# Changing a nanobody against thioredoxin

Our target is thioredoxin from Thermoprotei: MPSGVVQLTEANFDEYLGKYPLVIVDFWAEWCMPCKVYAPLFEELAKRYSGRAVFAKVNVDENPSIARRYSIMSIPTTIVFYKGREYERLIGLSPMNMMRLRNIIENLS

Our starting nanobody, numbered sequentially along its chain like the target, is: EVQLVESGGGLVQTGDSLRLSCAASGSLSGLNFMAWFRQAPGKQRELVARVGSDGSTKYADFAKVRFTISRDTAKQTVYLQMSSLRPEDTAVYYCAVNLAYGSYWGQGTQVTVSS

In silico complex, binder last:
């Protein structure tokens, strides 16, 4: 199981969803200021839950087909994939979203 | 939730001008900037221009001379005035807002510049 936050692209996105039962994806872009605030918090969760979930990020400007496939219209957006399917999505940067994400990981891992 | 609707795109000829408009609904509380991005076929989305909540502007190099970004704060609307259009300006143009808690963009408007 990969450690830290893995960068996913159109080349390996489906591989990771098929290989790991719990994959948590941060959708982001360089111009998105709240995404930059979120990134270190997401990395902290990746460390806390190492071995229990794969944490990944997708740059929506570099991977428009993935962004379109999941209808990403705002960022940061976190999608939890469980057994290859979207389980839940959390839109925006908020403490409520951070709490919800932790609860999901605890329940599914 | 913020929704953005772009308009003003179309098919034009080299040398023509176009004005793009983007109206935002919902609250823009915590606004950092409004912006125009574009994406040509097979390319990554790139900044065209942005205007900050303080009125400051930033332009990509290709846009500095030929394009002007402006906004109407009362209407929550951002504009892109494009002049001296070239075939390489052909792209889907996206309006975006960058807020303290998240960033949003619209579905885009197509601009096609023929020779």
């Amino acid at each position: 199981m990969p450690s830290g936050v893995v960068q996913l692209t159109e080349a390996n996105f489906d591989e990771y969803l098929g290989k790991y039962p719990l994959v948590i994806v941060d959708f982001w872009a360089e111009w998105c200021m709240p995404c930059k605030v979120y990134a270190p918090l997401f990395e902290e969760l990746a460390k806390r839950y190492s071995g229990r979930a794969v944490f990944a990020k997708v740059n929506v400007d570099e991977n428009p087909s993935i962004a379109r496939r999941y209808s990403i219209m705002s960022i940061p957006t976190t999608i939890v994939f469980y057994k290859g399917r979207e389980y839940e999505r959390l839109i925006g940067l908020s403490p409520m979203n951070m709490m919800r994400l932790r609860n999901i990981i605890e329940n599914l891992s | 939730e913020v929704q953005l609707v772009e308009s003003g795109g179309g098919l034009v000829q080299t040398g023509d001008s176009l004005r793009l408009s983007c109206a935002a609904s919902g609250s823009l509380s915590g606004l950092n900037f409004m912006a125009w991005f574009r994406q040509a076929p097979g390319k990554q989305r790139e900044l065209v221009a942005r205007v900050g909540s303080d009125g400051s502007t930033k332009y990509a190099d290709f846009a500095k001379v030929r394009f002007t970004i402006s906004r109407d704060t009362a209407k929550q609307t951002v504009y892109l005035q494009m002049s001296s259009l070239r075939p390489e300006d052909t792209a889907v143009y996206y309006c975006a807002v960058n807020l303290a808690y998240g960033s949003y963009w619209g579905q885009g408007t197509q601009v096609t510049v023929s020779s």

Every structure here is computed, and every shift in binding is a prediction rather than a measurement.

## Trial 1: N98W

We begin in the binder's CDR3 loop, where N98 hydrogen-bonds to the backbone of target W31 and rests against target M33. With tryptophan there, the design ranks far lower than its parent, the best design so far. It has no reliable placement on the target. A bulky indole probably can't reproduce the close approach of a small polar group to the backbone.

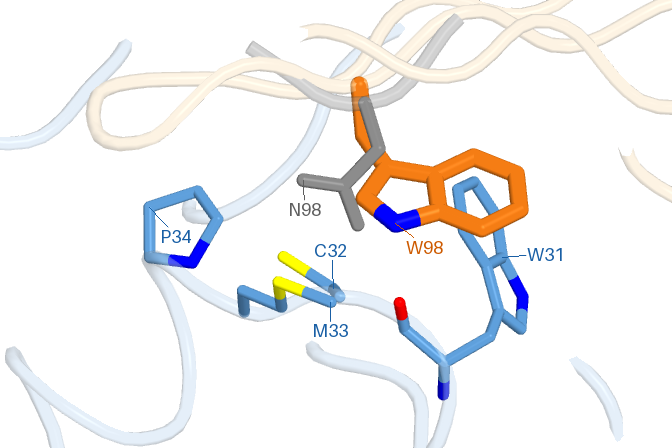
N98W is overlaid on the parent's pose, with the old side chain in gray, the new one in orange, and target W31, C32, M33 and P34 in blue. Each close-up shows one of several predicted models, with close polar atoms joined by dashes; the discussion ignores those that don't recur across predictions.

## Trial 2: S103Y

Further along CDR3, S103 sits against target W31 and C32, while its backbone hydrogen-bonds to that of target I75. Putting tyrosine here is expected to reduce affinity. The variant's position on the target is uncertain, so we can't read new contacts from it. My guess is that the ring is too large for a spot where the two backbones come so close.

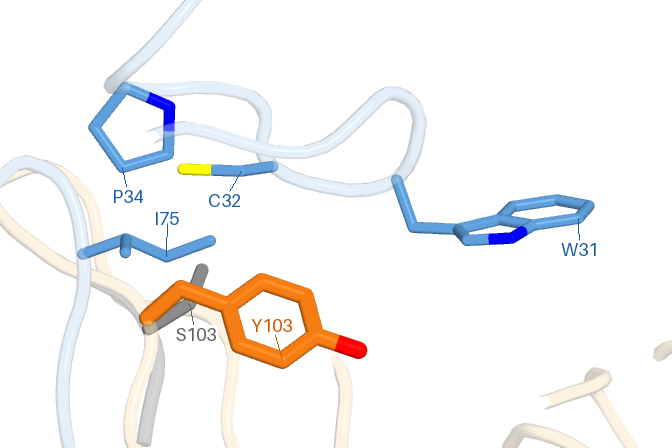
Here is S103Y beside target W31, C32, P34 and I75.

## Trial 3: Y104N

Next door, the binder's Y104 lies against target S74, and we change it to asparagine. The result is a much poorer predicted binder, with no dependable binding geometry. Asparagine is polar, as serine is, but it lacks tyrosine's broad face. That ring may cover the target surface or brace the binder's own loop.

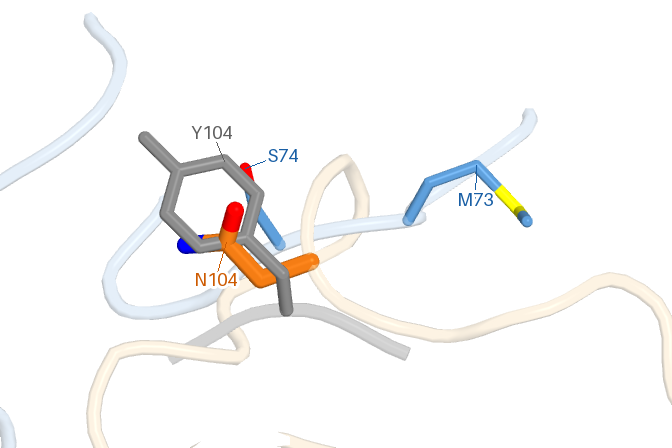
Y104N is laid over the parent's pose, near target M73 and S74.

## Trial 4: Y104E

What about glutamate in place of the same tyrosine, against target S74? This ranks far lower, and how it would sit on the target is unresolved. A neutral amide and a longer acid have now both lost out, which points to the missing ring more than to charge.

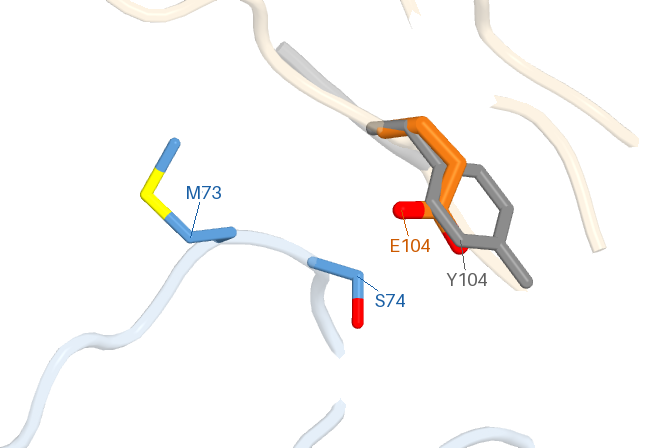
Y104E appears on the parent's pose, with target M73 and S74.

## Trial 5: L99F

Now take CDR3 residue L99, which only grazes target P34, and make it phenylalanine. The design is a poorer predicted binder and has no trustworthy pose. Such a faint original contact doesn't explain the loss. Perhaps leucine helps to shape the loop in a way that a rigid ring can't.

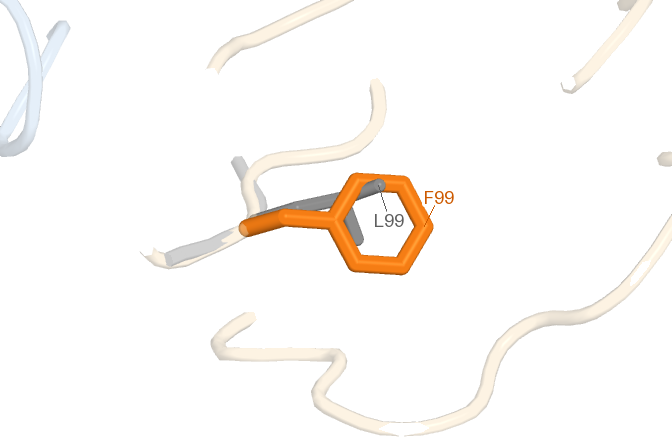
This view shows L99F, with no target residue near enough to draw.

## Trial 6: S103T

Back at binder S103, beside target W31 and C32 and backbone-bonded to I75, we try threonine. It keeps the hydroxyl and adds a methyl group. The variant ranks lower, and its placement is doubtful. The site seems tight enough that even one branch close to the backbone is hard to accommodate.

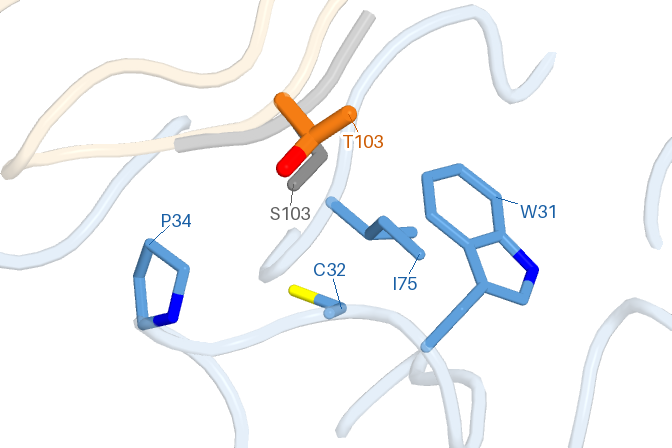
S103T is shown among target W31, C32, P34 and I75.

## Trial 7: Y101F

The binder's Y101, also in CDR3, forms a backbone-to-backbone hydrogen bond with target L93. Phenylalanine removes just its hydroxyl. Predicted affinity is essentially unchanged, and the parent stays. The bond to L93 survives, as we might expect of an interaction that never used the hydroxyl.

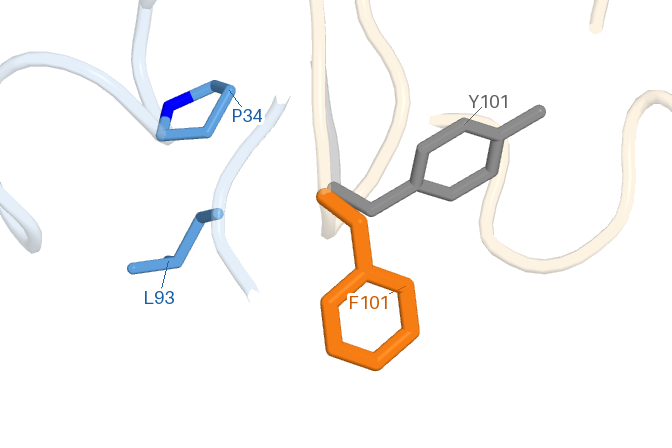
Y101F is drawn with target P34 and L93.

## Trial 8: L99R

We return to binder L99 and its glancing contact with target P34, this time with a long, positively charged arginine. The change is expected to reduce affinity, and it leaves the arrangement of the complex in doubt. The contacts offer little explanation. Since both a ring and a charge fare worse, leucine's compact, oily side chain may be doing structural work within the nanobody.

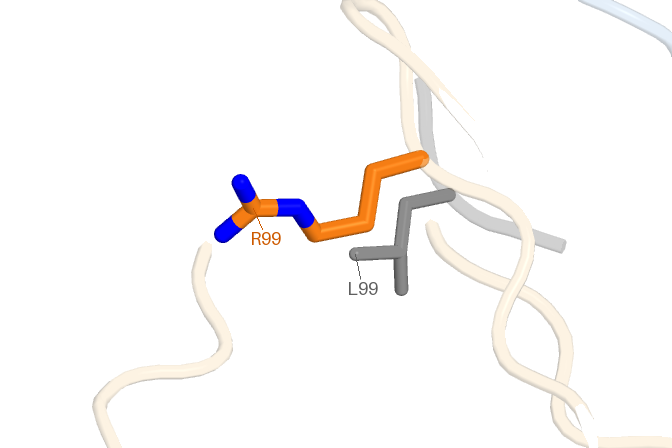
L99R is pictured without target residues, as none lies close enough.

## Trial 9: S103F

Here phenylalanine replaces binder S103, the neighbor of target W31 and C32 and the backbone partner of I75. We get a poorer predicted binder, with no settled position on the target. A ring is disfavored with or without tyrosine's hydroxyl, so bulk is the likely trouble.

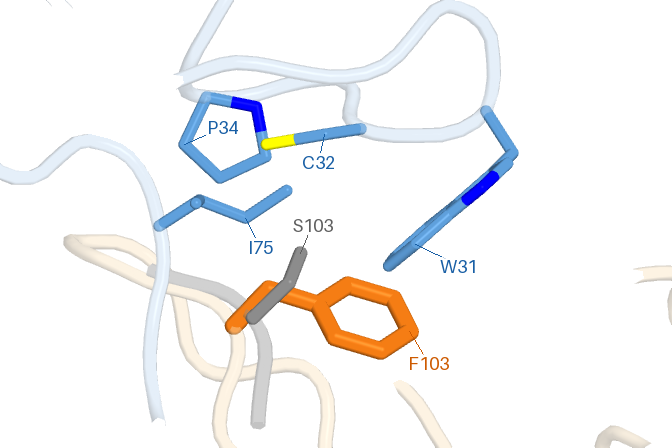
S103F sits alongside target W31, C32, P34 and I75.

## Trial 10: G102A

G102 in the binder's CDR3 lightly brushes target P34, I75 and P76. Alanine gives it a methyl group. This change is expected to enhance affinity, so G102A becomes part of the parent. A102 keeps those light contacts and adds another, with target G92. The methyl may fill a little space among these largely nonpolar residues, and alanine's more restricted backbone may also steady the loop.

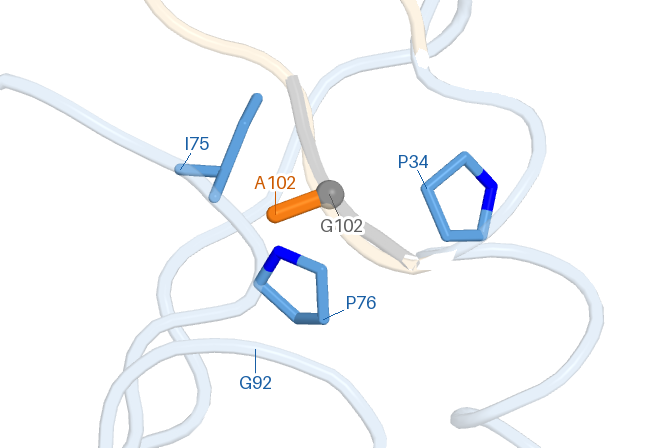
G102A is shown with target P34, I75, P76 and G92.

## Trial 11: S103Y

With A102 in place, binder S103 touches target W31 and still pairs its backbone with I75. How does tyrosine fare in this setting? It ranks far lower than the new parent, and no reliable complex emerges. The neighboring alanine apparently does nothing to make room for a ring.

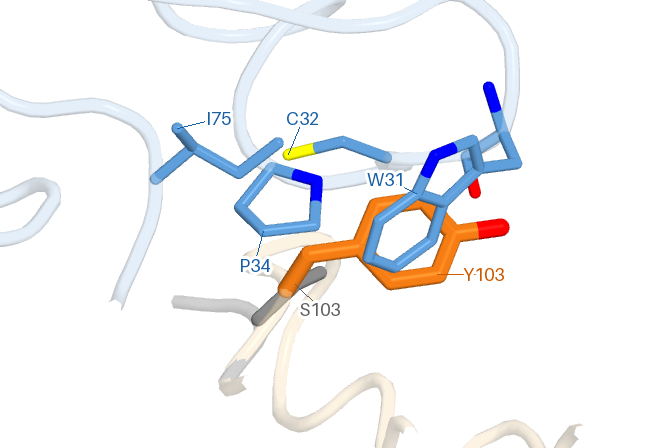
S103Y is superimposed on the parent's pose, by target W31, C32, P34 and I75.

## Trial 12: A100R

A100, another CDR3 residue, makes only a marginal contact with target P34. We swap it for arginine. The two designs rank about level, so the parent keeps its alanine. R100 has the same faint contact and gains no partner, which suggests that its long side chain points toward solvent.

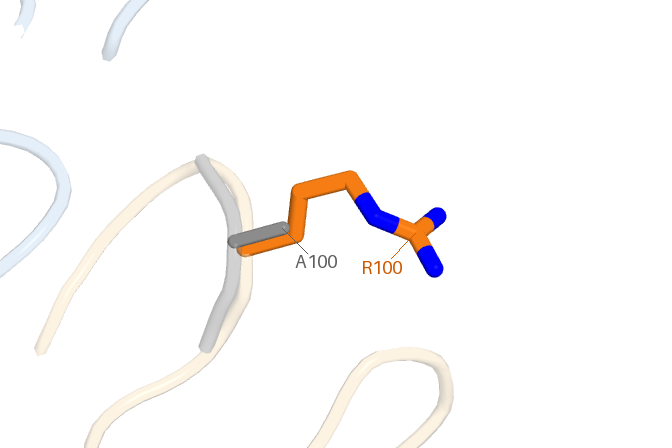
In this close-up of A100R, no target residue is within drawing range.

## Trial 13: N98H

Recall that binder N98 hydrogen-bonds to the backbone of target W31 and leans on M33. Histidine offers hydrogen-bonding groups of its own, carried on a ring. It is expected to reduce affinity sharply, and the variant can't be placed with any assurance. Taken with tryptophan, this suggests that being able to hydrogen-bond is not enough: the side chain probably has to be short as well.

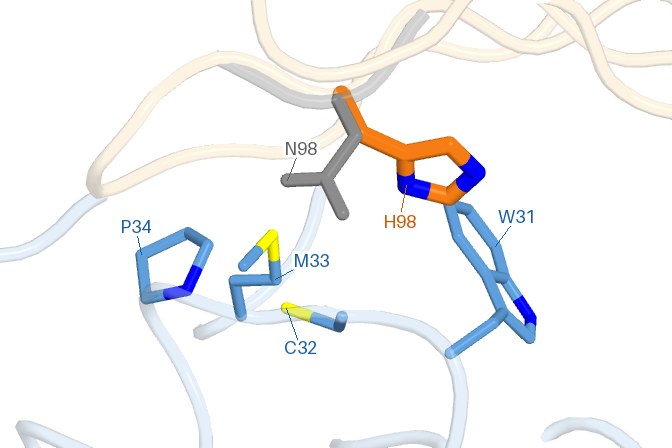
N98H is set onto the parent's pose, next to target W31, C32, M33 and P34.

## Trial 14: S103G

Now we remove the side chain of binder S103, which meets target W31 while its backbone bonds to I75. The glycine variant is a much poorer predicted binder, and its pose is uncertain. So crowding can't be the whole story here. Glycine gives up serine's contact surface, and may loosen the stretch of backbone that has to line up with I75.

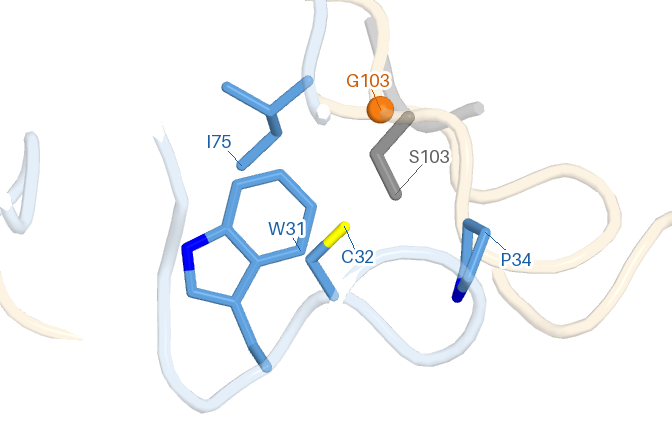
S103G is mapped onto the parent's pose, with target W31, C32, P34 and I75.

## Trial 15: N98D

Aspartate has nearly the shape of asparagine, but carries a negative charge. We put it in place of binder N98, which bonds to the backbone of target W31 and contacts M33. The design ranks higher, and we carry N98D forward along with G102A.

D98 still lies against M33, but its hydrogen bond now goes to the backbone of M33 instead of W31. M33 is at the start of a target helix, where exposed backbone NH groups and a partial positive charge tend to suit a carboxylate. That is a plausible source of the gain, and it fits the poor showing of the two larger, ring-bearing residues.

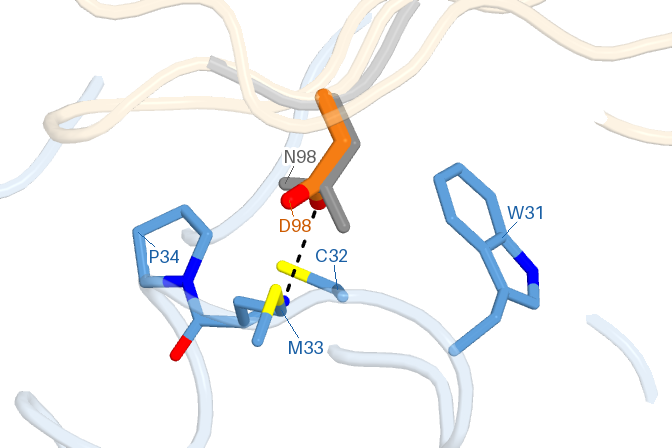
N98D is seen with target W31, C32, M33 and P34.

## Trial 16: A102P

The binder's A102 is in light contact with target P34, I75, P76 and G92. Proline adds nonpolar surface and ties the backbone into a ring. This variant ranks far lower, without a credible pose. If alanine helps by restraining the loop, proline may restrain it in an unsuitable shape, or simply overfill the space.

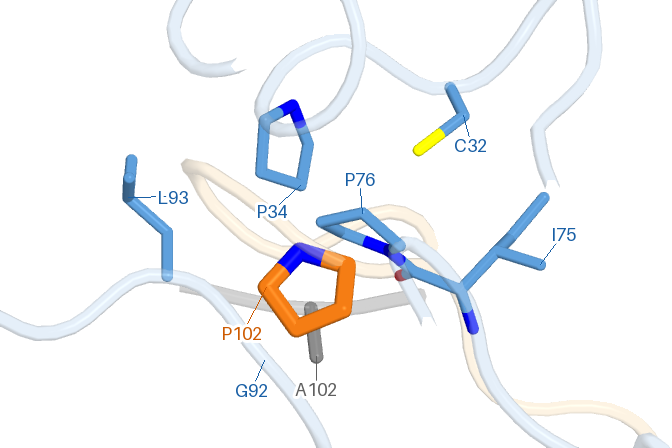
A102P is overlaid on the parent's pose, amid target C32, P34, I75, P76, G92 and L93.

## Trial 17: Y101H

We revisit binder Y101, backbone-bonded to target L93, with the smaller and more polar ring of histidine. The change is expected to leave affinity about where it was, and we keep tyrosine. H101 makes the same bond. With three different rings performing alike, the backbone seems to be what counts here.

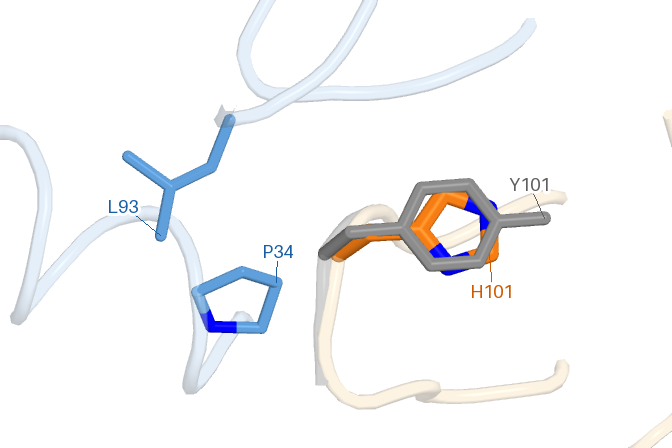
Y101H is displayed near target P34 and L93.

## Trial 18: A100R

In the current parent, binder A100 just skims target P34 and L93, and we try arginine again. This time the result is a better predicted binder, and it becomes the parent. R100 makes the same two slight contacts, so the contacts don't account for the gain.

What differs from trial 12 is that the binder now has D98. A nearby positive charge might balance that acid or stabilize the loop, though this is conjecture. A change that is neutral in one parent can be favored in another.

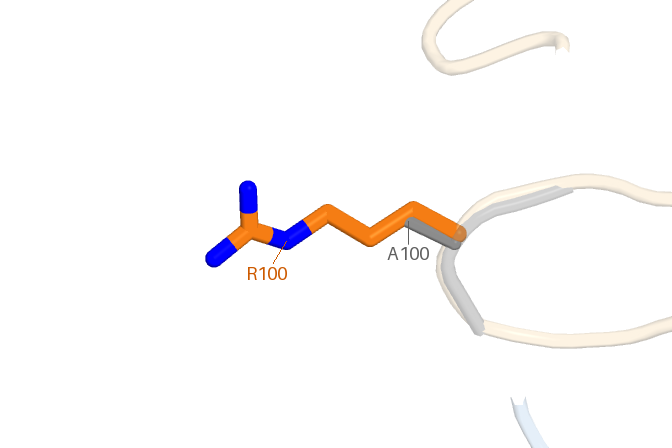
The close-up shows A100R, with the target's residues too distant to include.

## Trial 19: S103D

Binder S103 lies against target W31 and C32, with its backbone bonded to I75, and here it becomes aspartate. A large reduction in affinity is expected, and the binding mode is unclear. A charge in this snug, mostly nonpolar spot would probably lose its surrounding water with little in return. The parent keeps its serine.

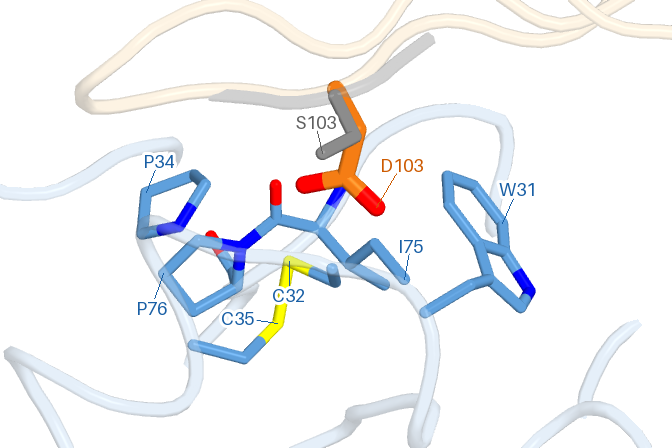
S103D is placed on the parent's pose, among target W31, C32, P34, C35, I75 and P76.

## The design with N98D/A100R/G102A

The best design overall comes from trial 18. It is a far better predicted binder than the start, and its interface is modelled with confidence.

Its sequence is: EVQLVESGGGLVQTGDSLRLSCAASGSLSGLNFMAWFRQAPGKQRELVARVGSDGSTKYADFAKVRFTISRDTAKQTVYLQMSSLRPEDTAVYYCAVDLRYASYWGQGTQVTVSS

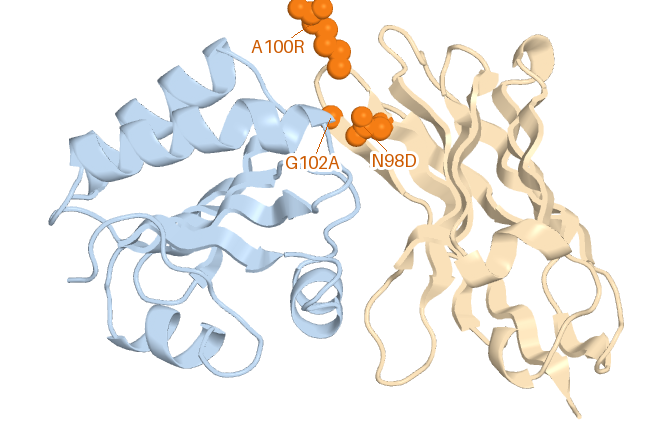
The whole complex is shown with the target in pale blue, the binder in pale orange, and the side chains that differ from the start as orange spheres.

## What this target wants from a binder

The predictions favor a binder that surrounds target W31 and pairs with the exposed backbone nearby. Binder F33, F37, A96, S103 and W105 all meet W31, while binder residues 101, 103 and 105 form backbone hydrogen bonds with target L93, I75 and M73, respectively. Framework W105 also spreads across target V60 and I72 through I75.

Around that center, binder N32 and F33 contact target M33, Q39 meets target P64, and Q44 meets target E62. Binder R45 makes both a salt bridge and a backbone hydrogen bond with target D61. These positions, like F37, A96 and W105, were never varied, so their importance is inferred from the structure alone.

Within the binder's CDR3, the predictions favor a short acid at 98, facing the start of the target helix, and alanine over glycine or proline at 102. They favor serine at 103 over every alternative tried, along with leucine at 99 and tyrosine at 104. Position 101 accepts tyrosine, phenylalanine or histidine, and arginine at 100 is favored once D98 is present.

What they disfavor is a ring at 98, phenylalanine or arginine at 99, proline at 102, and trading the ring at 104 for an amide or an acid. At 103, they argue against adding bulk or negative charge, and against removing the side chain altogether.